# Shaping an Antibody Interface on a DUF1659 Protein

An arginine projects from a strand of the DUF1659 domain-containing protein of Synergistales, offering a positive charge amid polar and hydrophobic neighbours. The binder facing it is an antibody Fv. Every structure and outcome below is a model prediction, and experiments might show different effects.

Target sequence: MASYIPVQSRLNIRVQVGTDAEGKPVLANLNIRDIDPAATAEAIASVTQAIGSLLAYPVVDTYKIDTDELDTAA

Starting design: VH: QVQLVQSGAEVKKPGASVKVSCKASGYPLTFAYTHWVRQAPGQGLEWMGETLAFLGMETYNEKFKGKATMTRDTSTSTAYMELSSLRSEDTAVYYCTIELLLPNLLLYWGQGTLVTVSS VL: DIVMTQTPLSLSVTPGQPASISCRSSQSLLDSDDYSLLEWYLQKPGQSPKLLIYKAFRRDSGVPDRFSGSGSGTGFTLKISRVEAEDVGVYYCFQDMYLRFTFGGGTKLEIK

This is the structural model for those sequences.
């Protein structure tokens, strides 16, 4: 039976820092390494809101990015 | 702009401890990773670990777990790194660096603190 | 852990001539946006390291355009189109993609 073993997790939080000449948002990436792989969506949403408020940039979206090792042991 | 000023050089005997400080200005320490990097005489750069103050997160290079302790005081915008049970091979220049959370993840470096361990 | 291997260990260059320094990582440094999270630093004698290049090819503010970075994934090159006396020092590549950040062993640049 194959399984995934968690290796690391991080957050990528995108915030709007401006607008380009065509009216499209200019985004910046905010990366937080070493988060708990089991962190709840509620905890992540809370952290994301806090960051957006403190930096005074609107949060556009937030991704939790998980890296897993594929274990192919029988 | 962002500036990091470290505490002065230290001379210690084996078995002692030392605490190096790193005062940041021009950017809140809360919203940056603070890294510590060492450079032994004539050697390259070696990452020791990092902290992220607003989440209370710390990550140590395995080599320095139990040896180094990284703390901070956000009210004084100062990061600290303490080395325990000093040995002669701990003689090095210790740098603090700041990695900004917002775009380009730029690193800013302190001037370095020479720690000399000798009998 | 990621191993960063720099070559050469040292080089002597006549002023005005080009220089090239290589860095190879044991694992790909590409992030989800297809940028390589590889940086180049210069440590001049008696100074702290200073950032030259980030994301493999982007120059930091104030870095002369004679410095250029290239490469992707696992292989990277720093080029100096015309070496000047002020370029003397040790050049390091650095990765921050994985939990353990690592530096290459350094390349010492000297004037011949």
């Amino acid at each position: 039976m194959a399984s995934y073993i968690p290796v690391q997790s991080r957050l990528n939080i995108r915030v709007q820092v401006g607008t380009d000449a065509e009216g499209k948002p200019v985004l910046a990436n905010l990366n937080i390494r070493d988060i708990d792989p089991a962190a709840t969506a509620e905890a992540i949403a809370s952290v994301t809101q806090a960051i957006g408020s403190l930096l005074a940039y609107p949060v556009v979206d937030t991704y939790k990015i998980d890296t897993d090792e594929l274990d192919t042991a029988a | 702009q962002v500036q990091l000023v470290q505490s002065g050089a230290e001379v210690k005997k084996p078995g002692a401890s030392v605490k190096v400080s790193c005062k940041a200005s021009g950017y809140p320490l809360t919203f940056a990773y603070t890294h510590w990097v060492r450079q032994a005489p004539g050697q390259g750069l070696e990452w020791m670990g990092e902290t992220l103050a607003f989440l209370g997160m710390e990550t140590y290079n395995e080599k320095f777990k139990g040896k180094a302790t990284m703390t901070r005081d956000t009210s004084t915008s100062t990061a600290y790194m303490e080395l325990s049970s000093l040995r002669s091979e701990d003689t090095a220049v210790y740098y603090c660096t700041i990695e900004l959370l917002l775009p380009n993840l730029l690193l800013y470096w302190g001037q370095g603190t020479l720690v000399t361990v000798s009998s | 852990d990621i191993v960063m291997t720099q070559t050469p260990l040292s080089l002597s260059v006549t002023p005005g001539q080009p220089a090239s320094i290589s860095c190879r990582s044991s694992q790909s440094l590409l992030d989800s946006d297809d940028y390589s999270l590889l940086e180049w630093y210069l440590q001049k004698p008696g100074q702290s390291p200073k950032l030259l290049i980030y994301k493999a090819f982007r120059r930091d503010s104030g870095v002369p355009d004679r410095f250029s970075g290239s490469g992707s994934g696992t292989g990277f090159t720093l080029k100096i189109s015309r070496v000047e006396a002020e370029d003397v020092g040790v050049y390091y590549c650095f990765q921050d993609m994985y939990l353990r950040f690592t530096f290459g062993g350094g390349t010492k640049l000297e004037i011949k």

Numbering runs sequentially along each chain rather than by an antibody scheme. Binder residues carry VH or VL, and all others belong to the target. Each candidate is built from and compared with the working design, the best so far.

## The arginine and its neighbouring strand

At the start, target Arg33 forms salt bridges with VH Glu50 and VH Glu99. The first candidate, VH L101T, replaces a CDR-H3 leucine resting on nearby target Leu30. Computed binding goes down, and the complex has no reliable pose. The smaller, more polar threonine probably covers Leu30 less well.

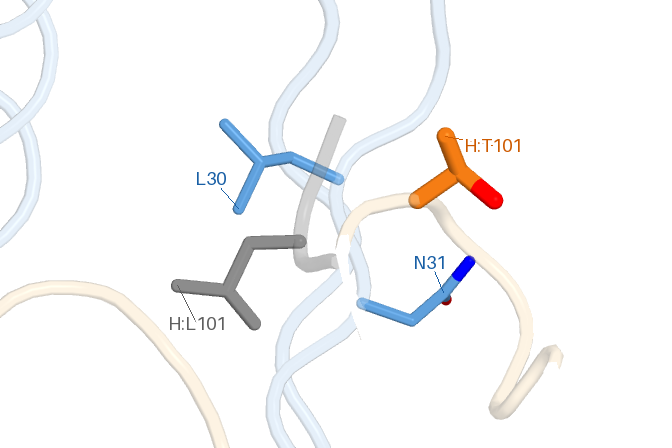
VH L101T is overlaid on the earlier pose, with the old side chain gray, the new one orange, and target Leu30 and Asn31 blue. In every panel, a dashed line is a polar contact in that particular model; the discussion ignores those that don't recur across predictions.

VH Y33D with VL F101N replaces aromatic rings lying against Arg33; the tyrosine also hydrogen-bonds to its backbone. This candidate scores far below the working design and cannot be placed confidently. An added negative charge apparently cannot make up for the lost contacts, though neither swap is tested alone.

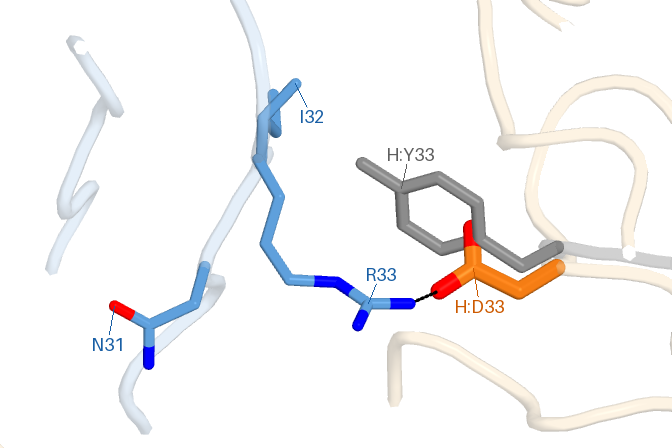
VH Y33D is shown beside target Asn31, Ile32 and Arg33.

VH E50D shortens a salt-bridge partner of Arg33, while VH L101N changes the leucine on Leu30. The pair is expected to reduce affinity greatly, and no dependable pose emerges. Shorter reach and lost hydrophobic contact may both contribute.

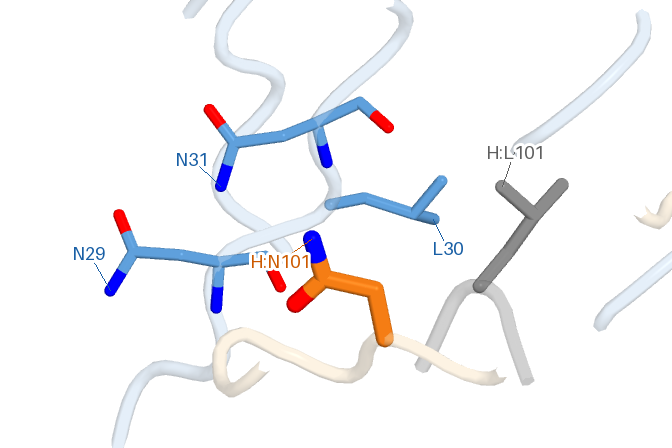
VH L101N is overlaid on the earlier pose near target Leu30.

VH Y33H alters the tyrosine on Arg33, and VH L102W enlarges a leucine touching Leu30 and Tyr57. Computed binding goes down sharply, leaving the arrangement uncertain. Histidine may not reproduce tyrosine's contacts, or tryptophan may be too bulky.

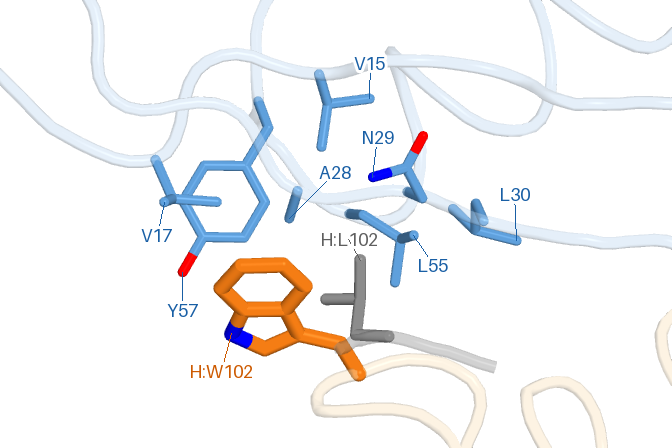
VH L102W is overlaid on the earlier pose near target Leu30 and Tyr57.

The next candidate combines VH L101F, at Leu30, with VL D33Q, L99H and F101D, whose original residues respectively graze Asn29, meet Gln8 and lie against Arg33. It scores far below the working design. Without a trustworthy pose, the loss cannot be traced to one swap, and the starting sequence remains in place.

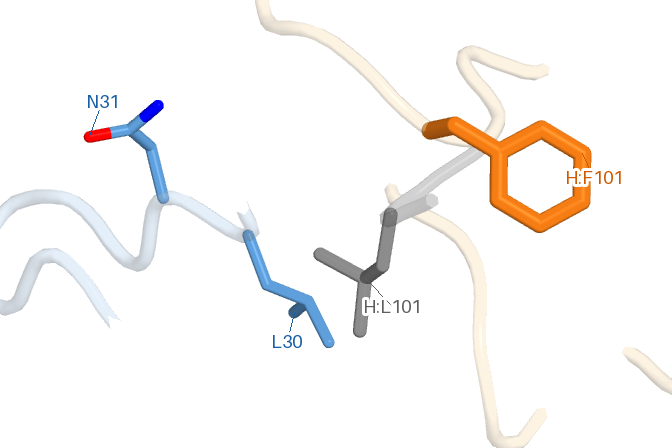
VH L101F is overlaid on the earlier pose beside target Leu30 and Asn31.

## The VL loops and the target strands

VL Y35D and L37Y change CDR-L1 residues with no lasting target contact. Alongside them, VL D96H and Y98Q change CDR-L3 residues that brush Arg33 and Gln8. Computed binding goes up, and all four enter the working design. Of the new residues, only VL His96 touches the target, lightly at Arg33, but the unchanged VL Asp31 gains a salt bridge to Arg10. The benefit may therefore be indirect, through loop positioning.

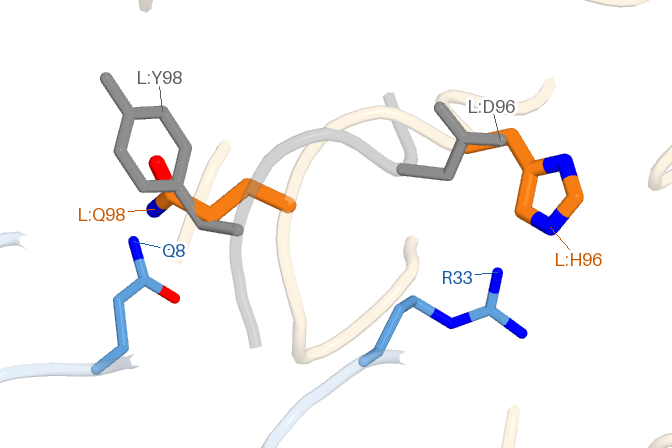
VL D96H and Y98Q are shown with target Gln8 and Arg33.

VL S32I replaces a CDR-L1 serine that makes no consistent contact. The swap is expected to enhance affinity and is kept. Isoleucine settles against Asn12, Tyr63 and Ile65, while VL Asp33 gains a hydrogen bond to Asn29 and VL Leu99 a backbone hydrogen bond to Gln8. The branched hydrocarbon likely covers an unused hydrophobic patch and steadies its neighbours.

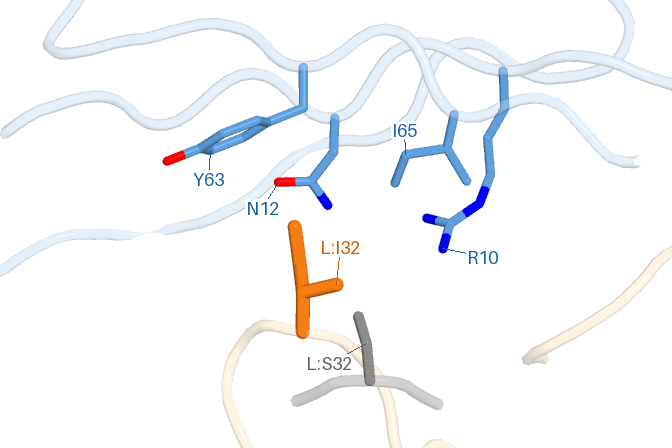
VL S32I is shown with target Asn12, Tyr63 and Ile65.

## The VH loops and the helical flank

VH F31L, E50F, L52I and L55W change residues contacting Leu54, Arg33, Ile32 and Val47, respectively. The candidate scores far below the working design. VH Leu31 still meets Leu54 and VH Trp55 reaches Ile32 and Ile51, but VH Ile52 loses contact. VH Phe50 lies against Arg33 with no salt bridge, and VH Tyr33 and VH Met57 lose packing. The missing charge pair is a plausible cause, as is a rearranged CDR-H2.

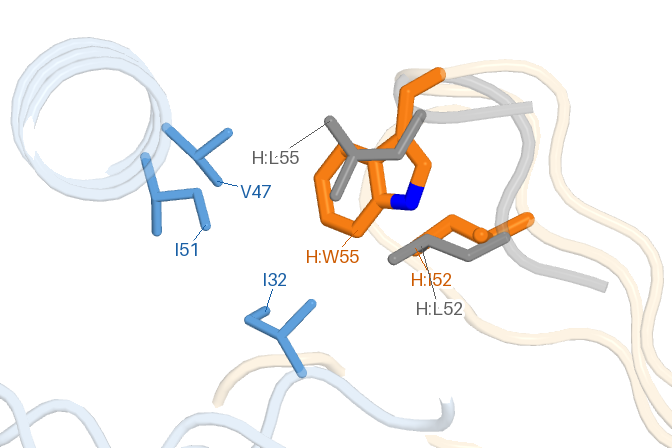
VH L55W and L52I are shown with target Ile32, Val47 and Ile51.

## Polar contacts along the strands

VL D33N neutralizes the aspartate bonded to Asn29, and VL F101S removes a ring from Arg33. Computed binding goes up, so both swaps carry forward. VL Asn33 now hydrogen-bonds to Asn12, while VL Ser101 makes no stable contact. Elsewhere, VL Tyr37 hydrogen-bonds to Asn31, VL Met97 packs against the same residue, and VL His96 gains a backbone hydrogen bond to Arg33. The loops seem to resettle, and in this setting the ring is dispensable.

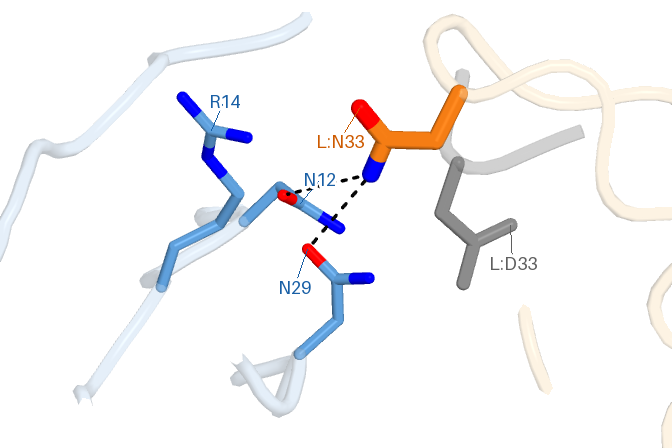
VL D33N is shown with target Asn12, Arg14 and Asn29.

VH F31P removes the ring on Leu54, and VH Y33D removes the tyrosine bonded to the Arg33 backbone. Together they are expected to reduce affinity substantially, with no clear pose. Proline may distort CDR-H1, although the repeated losses when VH Tyr33 changes also implicate that position.

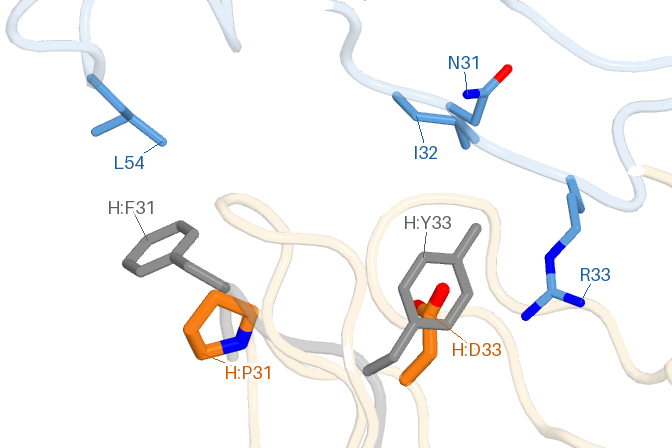
VH Y33D and F31P are shown with target Arg33 and Leu54.

## The CDR-H3 pocket and surrounding loops

VH L102F changes a leucine now nestled among Ala28, Leu30, Leu55 and Tyr57. It scores below the working design. Phenylalanine retains only Ala28, and VH Asn104 loses its contact with Leu30. A flat, rigid ring probably fits this hydrophobic pocket less well than leucine.

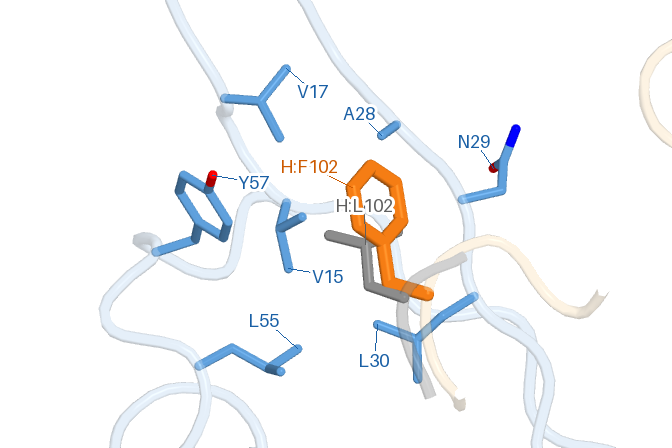
VH L102F is shown with target Ala28, Leu30, Leu55 and Tyr57.

VH L102P changes the same leucine, and VL D31M replaces the partner of Arg10. They accompany VH F54W, at a residue grazing Ile51, and VH L101S, at one skimming Leu30, Ile32 and Leu54. Computed binding goes down steeply, and no reliable pose remains. Lost charge pairing and an altered CDR-H3 backbone are both possible causes.

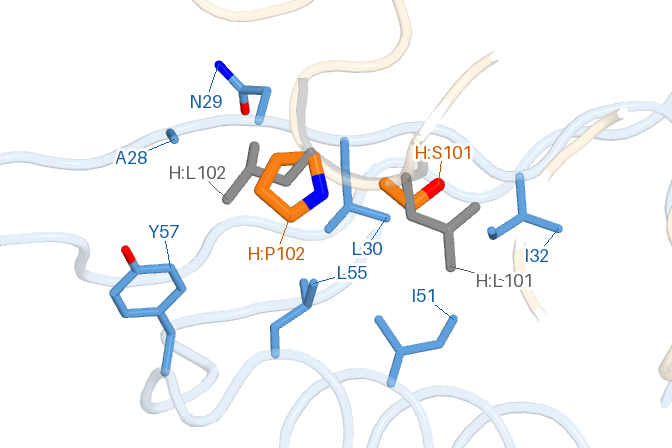
VH L102P and L101S are overlaid on the earlier pose near target Leu30, Ile32 and Tyr57.

VL M97L replaces a methionine lying against Asn31 and Arg33. Computed binding is essentially unchanged, and methionine stays. Leucine meets Arg10 instead, while VL Tyr37 loses its bond to Asn31 and VH Leu102 its contact with Leu30. The gain and losses may cancel.

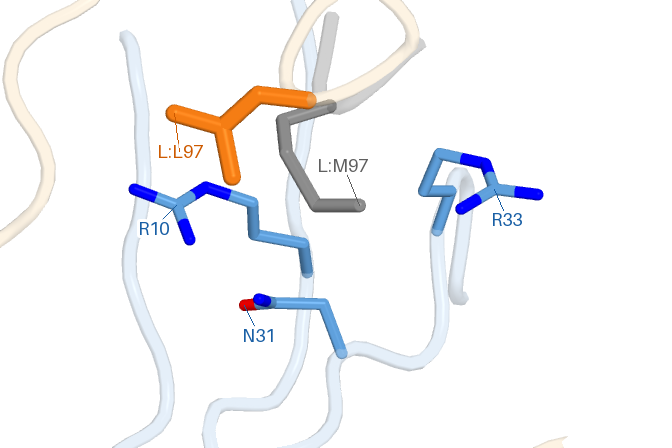
VL M97L is shown with target Arg10, Asn31 and Arg33.

VH T30L alters a CDR-H1 threonine with no persistent target contact. It scores about level with the working design and is not adopted. Leucine also fails to engage the target, which probably explains the result.

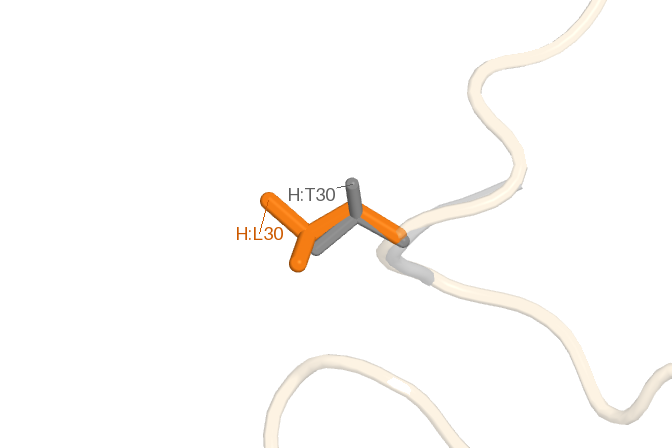
VH T30L is shown with no target residue close enough to draw.

VH L102V shortens the pocket leucine, while VL L37Y is superseded by VL Y37S, removing the tyrosine bonded to Asn31. The pair is expected to reduce affinity markedly. Valine keeps only Leu30 and Tyr57, serine makes no steady contact, and the salt bridge from VL Asp31 to Arg10 disappears. Both chains appear to lose their grip.

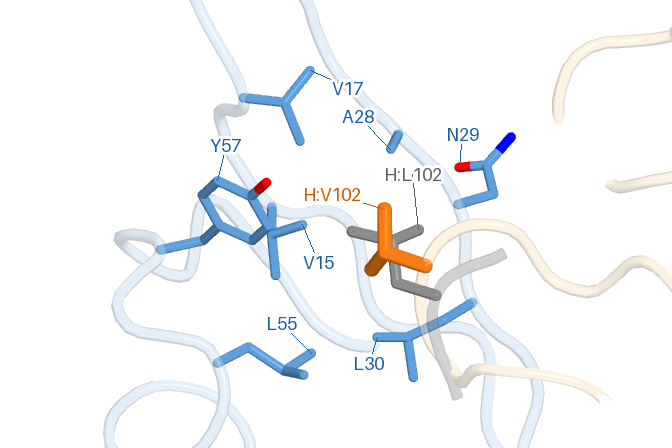
VH L102V is shown with target Ala28, Leu30, Leu55 and Tyr57.

VH L102T changes the pocket leucine together with VL M97F, at the methionine on Asn31 and Arg33. This candidate scores far below the working design. Threonine only skims Leu30 and Leu55, and phenylalanine moves to Arg10. A small polar residue likely underfills the pocket, though the VL swap may share responsibility.

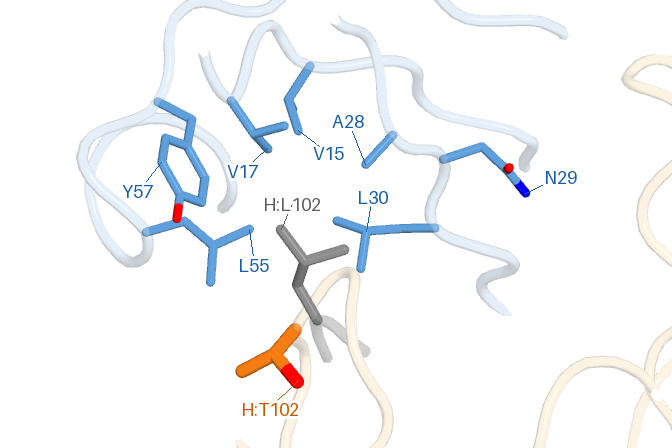
VH L102T is shown with target Leu30, Leu55 and Tyr57.

## The whole interface

The best design keeps the starting VH and carries VL S32I, D33N, Y35D, L37Y, D96H, Y98Q and F101S. It scores far above the start, with moderate confidence in its predicted interface.

Final design: VH: QVQLVQSGAEVKKPGASVKVSCKASGYPLTFAYTHWVRQAPGQGLEWMGETLAFLGMETYNEKFKGKATMTRDTSTSTAYMELSSLRSEDTAVYYCTIELLLPNLLLYWGQGTLVTVSS VL: DIVMTQTPLSLSVTPGQPASISCRSSQSLLDINDDSYLEWYLQKPGQSPKLLIYKAFRRDSGVPDRFSGSGSGTGFTLKISRVEAEDVGVYYCFQHMQLRSTFGGGTKLEIK

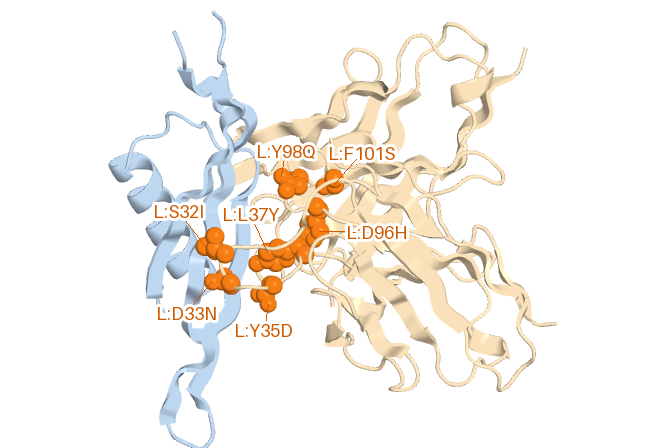
The final complex shows the target in pale blue and the binder in pale orange, with side chains changed from the start as orange spheres.

The predictions favor surrounding target Arg33 with the acidic VH Glu50 and VH Glu99 and the aromatic, hydrogen-bonding VH Tyr33, although that evidence comes from contacts and combined swaps. Single swaps support leucine at VH 101 and VH 102, near target Leu30, and isoleucine at VL 32, against target Tyr63 and Ile65.

Along the strands, the favored design pairs VL Asp31 with Arg10, VL Asn33 with Asn12, and VL Tyr37 with Asn31. VH 30 and VL 97 tolerate leucine without benefit. The predictions argue against polar replacements for the CDR-H3 leucines, larger or smaller residues at VH 102, and stripping Arg33 of its VH partners.